Client: The target is a bacterial thioesterase: MFRVTIAVRADDLDPNGHVRGPAYLAYADHARWVCVRAAGIDPADLAARRIGPVNLETTVRFHRELVPGSEVSVSCEFRYSEGKTSRVEQEFRTPDGTLVASVSSVSGLLDLDRRRLLPGPGAYWQELAARPELLGLAPKTT

The starting antibody Fv is: VH: QVQLVQSGAEVKKPGASVKVSCKASGYNFTTYMIHWVRQAPGQGLEWMGYIFPKKGVTKYNEKFKGKATMTSDTSASTAYMELSSLRSDDTAVYYCARQLGKSDEPFGYWGQGTTVTVSS VL: DIVMTQSPSTLSASVGDRVTITCKASQSIDDDLAWYQQKPGKAPKLLISDAKKLVSGVPSRFSGSGSGTEFTLTISSLQPDDFATYFCQQLETISFTFGQGTKLEIK

Predicted structure:
Amino acid sequence: MFRVTIAVRADDLDPNGHVRGPAYLAYADHARWVCVRAAGIDPADLAARRIGPVNLETTVRFHRELVPGSEVSVSCEFRYSEGKTSRVEQEFRTPDGTLVASVSSVSGLLDLDRRRLLPGPGAYWQELAARPELLGLAPKTT
Amino acid sequence: QVQLVQSGAEVKKPGASVKVSCKASGYNFTTYMIHWVRQAPGQGLEWMGYIFPKKGVTKYNEKFKGKATMTSDTSASTAYMELSSLRSDDTAVYYCARQLGKSDEPFGYWGQGTTVTVSS
Amino acid sequence: DIVMTQSPSTLSASVGDRVTITCKASQSIDDDLAWYQQKPGKAPKLLISDAKKLVSGVPSRFSGSGSGTEFTLTISSLQPDDFATYFCQQLETISFTFGQGTKLEIK
Repeated sequence: MFRVTIAVRADDLDPNGHVRGPAYLAYADHARWVCVRAAGIDPADLAARRIGPVNLETTVRFHRELVPGSEVSVSCEFRYSEGKTSRVEQEFRTPDGTLVASVSSVSGLLDLDRRRLLPGPGAYWQELAARPELLGLAPKTT
Repeated sequence: QVQLVQSGAEVKKPGASVKVSCKASGYNFTTYMIHWVRQAPGQGLEWMGYIFPKKGVTKYNEKFKGKATMTSDTSASTAYMELSSLRSDDTAVYYCARQLGKSDEPFGYWGQGTTVTVSS
Repeated sequence: DIVMTQSPSTLSASVGDRVTITCKASQSIDDDLAWYQQKPGKAPKLLISDAKKLVSGVPSRFSGSGSGTEFTLTISSLQPDDFATYFCQQLETISFTFGQGTKLEIK
């Protein structure tokens, strides 16, 4: 499972020393970006096809407060439909494995010229990625 | 001018296989999906699947998994669809089609069709 | 899979008539619908994309309407060249399902 370790920044804390709600969204976005780049998605290939990913919905669930001064490990698990959307499920864990938050996102792949979502976004990611297994897709055969 | 030219009609016996070709011209073959569509005699249209020619990524209609195999040869600007273990109910016209734009889903350009007849 | 149901299956009409063909989706497809014309022995020809957008080179007597689950193709004044079979297609999901077709015949 792909994970990104994020150091909690002082700017991310509220006056009580707890991670602010908006910071979880920023951490989740960062982790998704790191995963997409690790899978080998080249922005130039997206531009050449005139397509781009868009977020449609994000839900954050808080399970436990995050202790100040710690690191958080953020996972990315991608799921696809035959329709126009995909999902990313992300778990935020402290180093001891404690689940502190979860983020569920719905995204699509936008046709930039028509301004419409493309059906079956998984096949586009499969085509573009060098390591599609990092995005929950079948590995390329050798 | 975008053109899709398909191979000629085929007559096959049950159990054989057939490979239909679709040669593309007038555009960059690697940037557009090629779809395959079946039309049985007197029947409507059925989407069979598509291929992204550059890396050969395919998506099949569940009905045709195991029956159809879609491939491409980018150096020849040609898409292929192979049907295996032919039965009489595989008798149909098979079309290749290109999407209207690079990410525009409707089928804007069609081959002339290839008739496959399976008879004993 | 999204089922596309066309009505009527066969339609008889005369040159000059206004003709309406209906396509119904089993679930919402927003406006992700295309219309095709097919003449005997020929490949389908794309007429309308995105439910309402007339494709370049298609005569203006053709128009599309609808969204969600119900769609219509209208030919405002039927010409001899318009006697053909018409298909709708959903483009909301990968299965890209076609309607069963509507045959437009001369009366």

Consultant: The structures, and every verdict on whether a swap strengthens, weakens or maintains binding, are computed rather than measured.

Client: Numbering each chain sequentially, what does heavy-chain S103N+E105H do?

Consultant: In CDR-H3, S103 hydrogen-bonds to target D111 and touches target L118, while E105 pairs with target R114 and touches target P119. This mutant is predicted to bind far better and becomes the working design. N103 hydrogen-bonds to target R49, R50 and R114, and H105 trades the salt bridge for packing and a hydrogen bond with target Y124. The richer network probably helps, though neither swap can be credited alone.

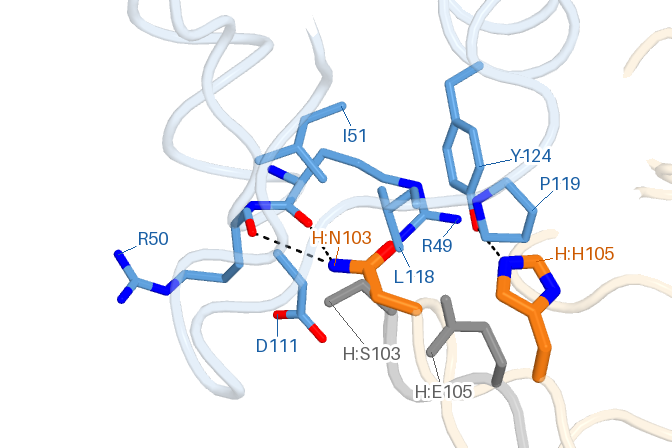
Heavy-chain S103N+E105H, with old side chains gray, new ones orange, and target residues including R49, D111 and Y124 blue. In every panel, a dashed line is a polar contact in that particular model; a bond that most other predictions lack is treated as absent in the text.

Client: What about heavy-chain K55E+N103H?

Consultant: K55, in CDR-H2, hydrogen-bonds to the target backbone at E127 and A129, and N103 holds the network just described. The pair is expected to hurt badly. No reliable bound structure emerges, but glutamate might repel target E127, and histidine might fit poorly where asparagine sits.

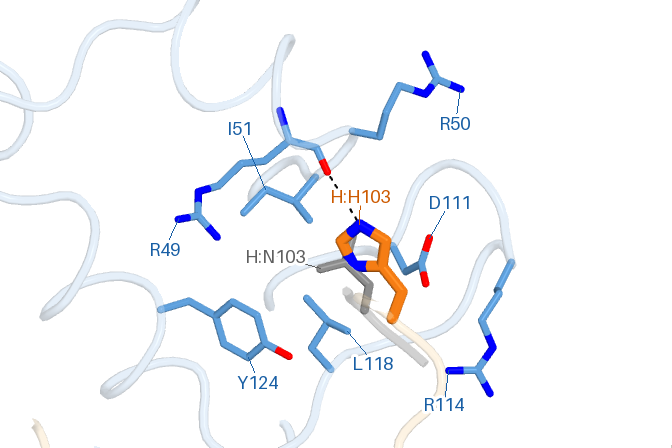
Heavy-chain N103H beside target R49, R50 and D111.

Client: And heavy-chain K55S+K102R?

Consultant: K55 holds target E127 and A129, while K102 hydrogen-bonds to target A48 and R49. The change is predicted to be neutral, so the working design stays. S55 has no lasting contact, whereas R102 forms a salt bridge with target E127 but approaches the positive target R49. Gains and losses may cancel.

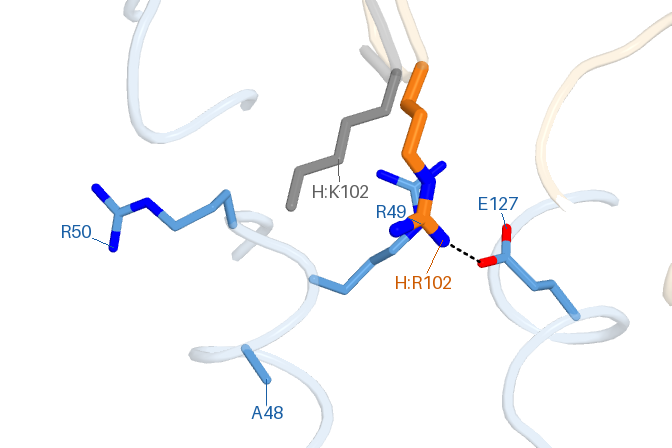
Heavy-chain K102R with target A48, R49 and E127.

Client: How does heavy-chain N103S + light-chain D50T fare?

Consultant: N103 bonds to target R49 and R50, and D50, in CDR-L2, forms salt bridges with target R114 and R116. Binding is predicted to weaken greatly. The complex cannot be modelled with confidence, but shortening the asparagine and removing the acid could each cost polar contacts.

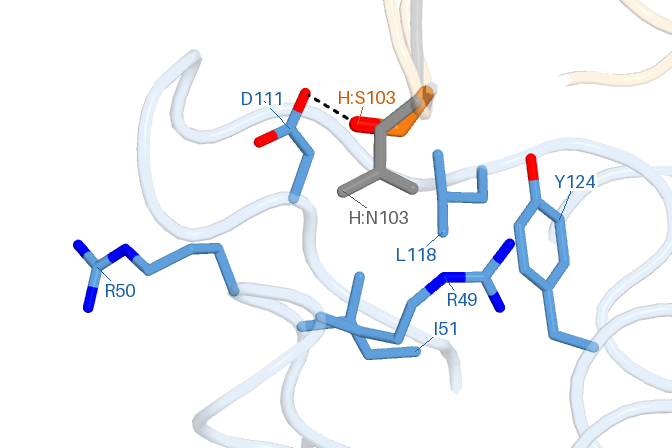
Heavy-chain N103S among target R49, D111 and L118.

Client: What happens with heavy-chain I34M+P106L?

Consultant: Neither I34 in CDR-H1 nor P106 in CDR-H3 contacts the target consistently. The mutant is predicted to be beneficial, and both swaps carry forward. M34 stays off the target and L106 only grazes target R114. Elsewhere, heavy-chain Y50 and F52 gain packing against target A123 and R49 respectively, while some hydrogen bonds disappear. Direct contacts explain little here; the loops may settle differently.

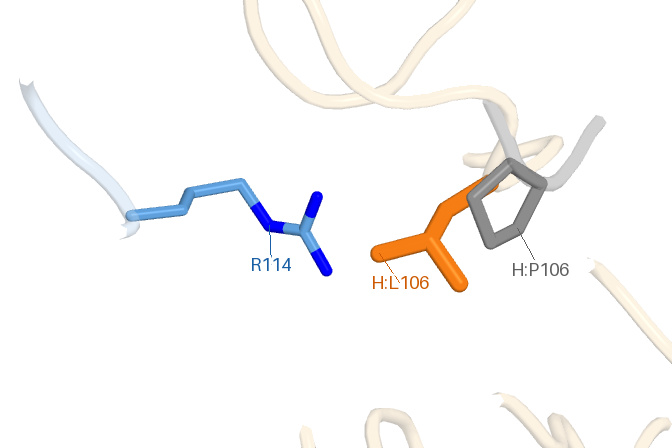
Heavy-chain P106L near target R114.

Client: What of heavy-chain F52A+N103Q?

Consultant: F52, in CDR-H2, lies against target R49, A123, Y124 and E127. N103 bonds to target R49 and touches target D111. This is predicted to be strongly deleterious. A52 merely brushes target E127, and the longer Q103 bonds to target D111, D113 and Y124 instead of R49. Losing the ring's broad packing is a plausible cause, as is redirecting the amide.

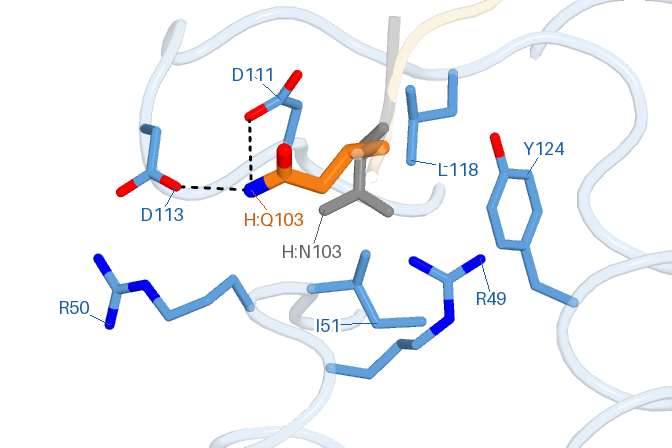
Heavy-chain N103Q with target R49, D111, D113 and Y124.

Client: And heavy-chain L106Q + light-chain D32Q?

Consultant: L106 skims target R114, while D32, in CDR-L1, pairs with target K84 and R116. The mutant is predicted to bind worse. Both glutamines make only glancing contact, so the missing salt bridges are the likeliest explanation.

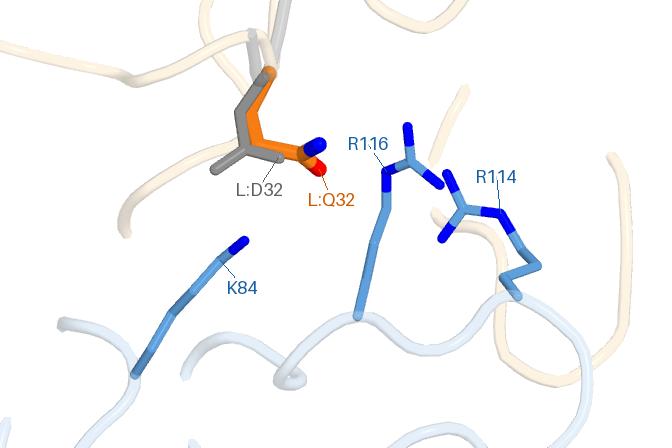
Light-chain D32Q facing target K84, R114 and R116.

Client: How about heavy-chain V57R+D104W?

Consultant: V57, in CDR-H2, rests on target Q126 and E127, and D104 on target R114. These swaps are expected to hurt substantially. R57 gains hydrogen bonds to the target backbone but approaches target K140, while W104 still touches target R114. Repulsion at the arginine and the loss of an acid beside a basic patch may both contribute.

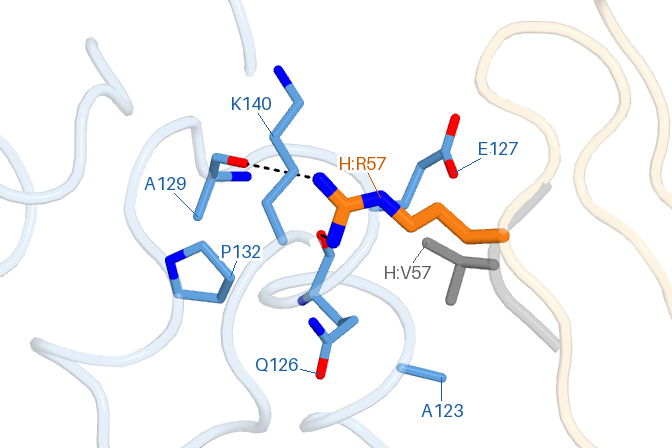
Heavy-chain V57R near target Q126, E127 and K140.

Client: What does heavy-chain K55S+L100D give?

Consultant: K55 hydrogen-bonds to target E127; L100, in CDR-H3, has no stable target contact. Predicted binding is far worse. The antibody shifts, S55 touches target E127 without bonding to it, and heavy-chain F52 leaves target R49. Since K55S also appears in a neutral mutant, suspicion falls on the new aspartate disturbing the loop, although K102R may have compensated there.

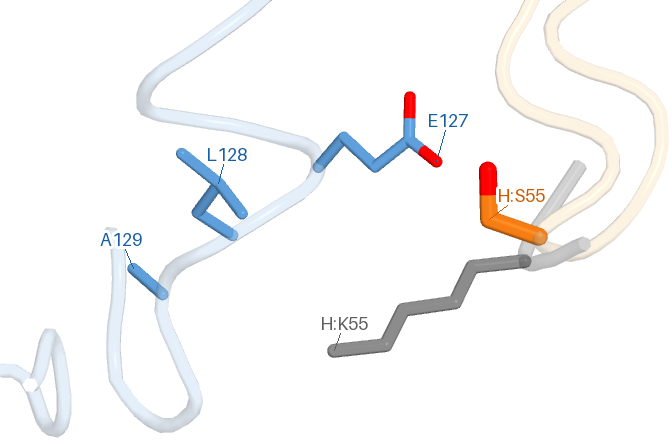
Heavy-chain K55S beside target E127, L128 and A129.

Client: And heavy-chain K55V + light-chain D50I?

Consultant: K55 bonds to target E127, and D50 pairs with target R114 and R116. The combination is predicted to weaken binding sharply. V55 still touches target E127 and I50 touches target R116, but the hydrogen bonds and salt bridges are gone. Hydrophobic contact seems a poor substitute against these charged residues.

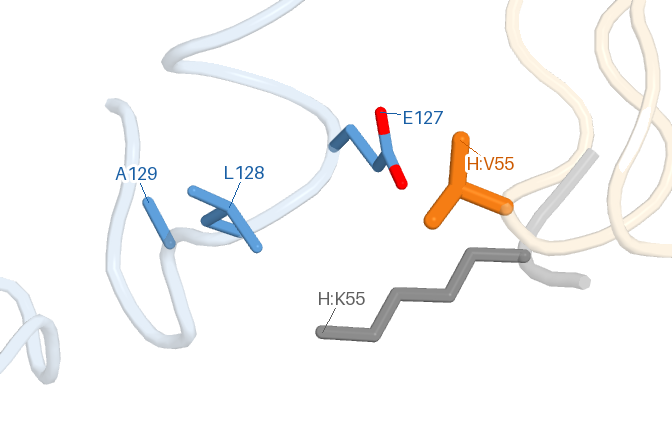
Heavy-chain K55V with target E127, L128 and A129.

Client: Where does heavy-chain V57H+N103D land?

Consultant: V57 contacts target Q126 and E127, while N103 bonds to target R49 and lies against target D111. It is predicted to bind much worse. H57 keeps only target Q126, and D103 sits beside the acidic target D111 and D113. Aspartate resembles asparagine in shape, but probably suffers repulsion here, and its side chain cannot donate a hydrogen bond.

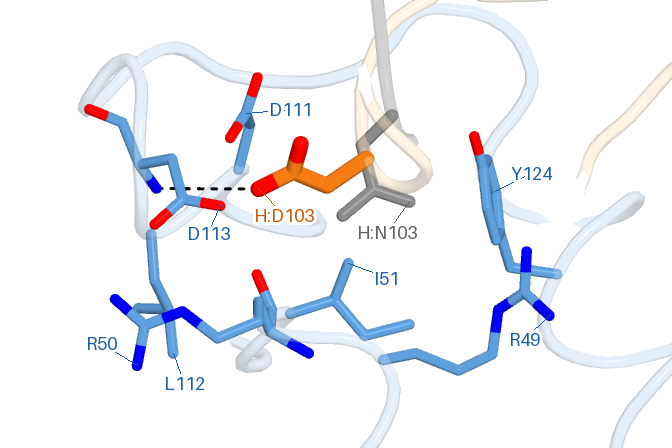
Heavy-chain N103D among target R49, D111 and D113.

Client: What about light-chain L91Q+I94K?

Consultant: In CDR-L3, L91 lightly touches target K84 and P119, and I94 lies against target E82, sharing a backbone hydrogen bond. The pair is predicted to be highly deleterious. With no dependable structure the cause is uncertain, though polar side chains may suit these hydrophobic positions poorly.

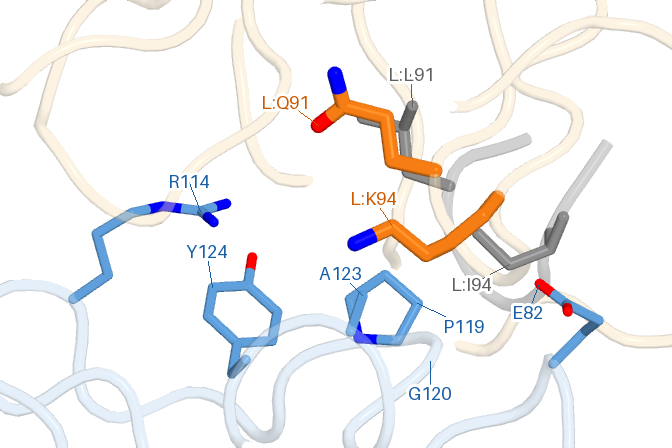
Light-chain L91Q+I94K near target E82, P119 and G120.

Client: And heavy-chain K55H + light-chain E92D?

Consultant: K55 bonds to target E127, and E92, in CDR-L3, forms a salt bridge with target K84. This mutant is expected to hurt. H55 still hydrogen-bonds to target E127, but D92 hardly reaches target K84, suggesting that the acid's length matters.

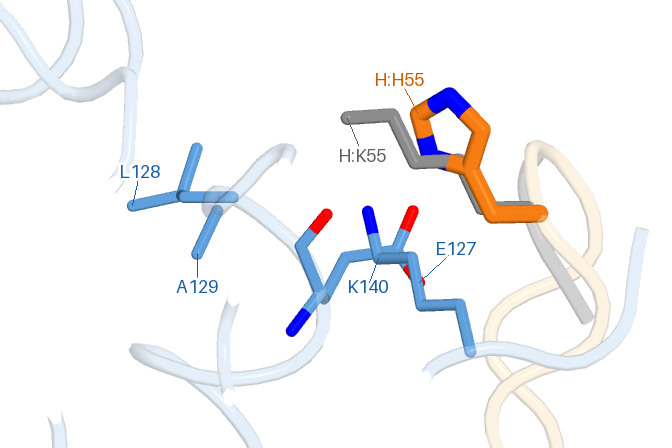
Heavy-chain K55H beside target E127 and K140.

Client: How does heavy-chain G108A + light-chain I94V do?

Consultant: G108, in CDR-H3, makes no persistent target contact, and I94 holds target E82. The swaps are expected to help, and both join the working design. A108 stays off the target, while V94 keeps the backbone bond and adds packing with target P119. Heavy-chain N103 also gains contacts with target I51, L118 and Y124. Valine may fit more snugly, or alanine may steady its loop.

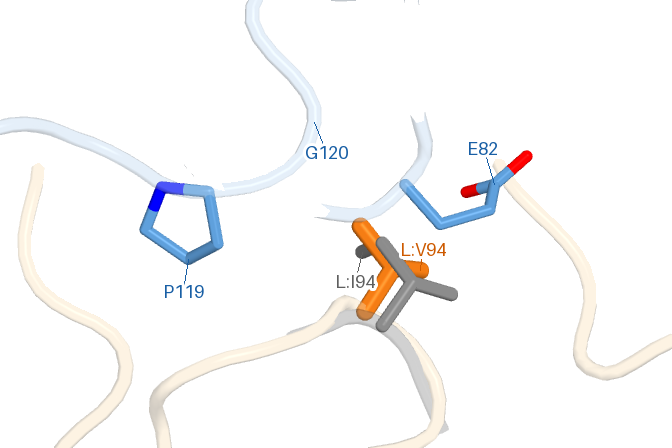
Light-chain I94V with target E82, P119 and G120.

Client: Which design ranks highest overall?

Consultant: The one with heavy-chain I34M+S103N+E105H+P106L+G108A and light-chain I94V, predicted to bind far better than the start: VH: QVQLVQSGAEVKKPGASVKVSCKASGYNFTTYMMHWVRQAPGQGLEWMGYIFPKKGVTKYNEKFKGKATMTSDTSASTAYMELSSLRSDDTAVYYCARQLGKNDHLFAYWGQGTTVTVSS VL: DIVMTQSPSTLSASVGDRVTITCKASQSIDDDLAWYQQKPGKAPKLLISDAKKLVSGVPSRFSGSGSGTEFTLTISSLQPDDFATYFCQQLETVSFTFGQGTKLEIK

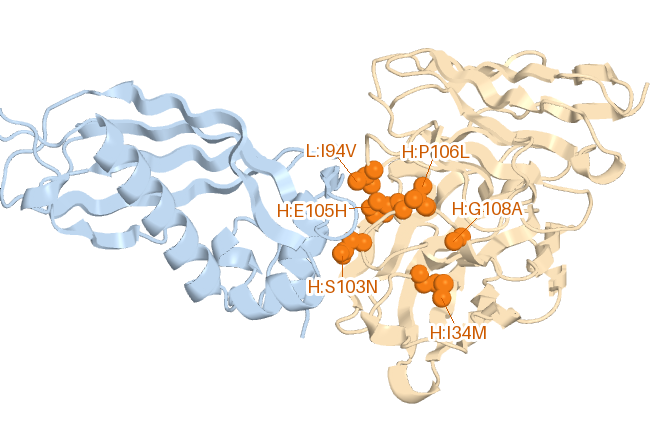
The whole final complex, with the target pale blue, the binder pale orange and side chains that differ from the start as orange spheres.

Client: So what does this target want from a binder?

Consultant: Every mutant pairs two swaps, so preferences at single positions are inferences. The predictions favor light-chain acids at 31, 32 and 50 facing target K84, R114 and R116, with glutamate at light-chain 92 and a compact hydrophobic residue at light-chain 94 against target E82 and P119.

On the heavy chain, they favor an aromatic ring at 52 and valine at 57 against the target helix spanning A123 to E127, with lysine at 55 bonding to its end. In CDR-H3, they favor neutral asparagine at 103 by target R49 and histidine at 105 by target Y124.

They argue against neutralizing the light-chain acids or making light-chain 91 and 94 polar. On the heavy chain, they disfavor removing the ring at 52, adding charge at 57 or 100, and putting an acid or a larger side chain at 103.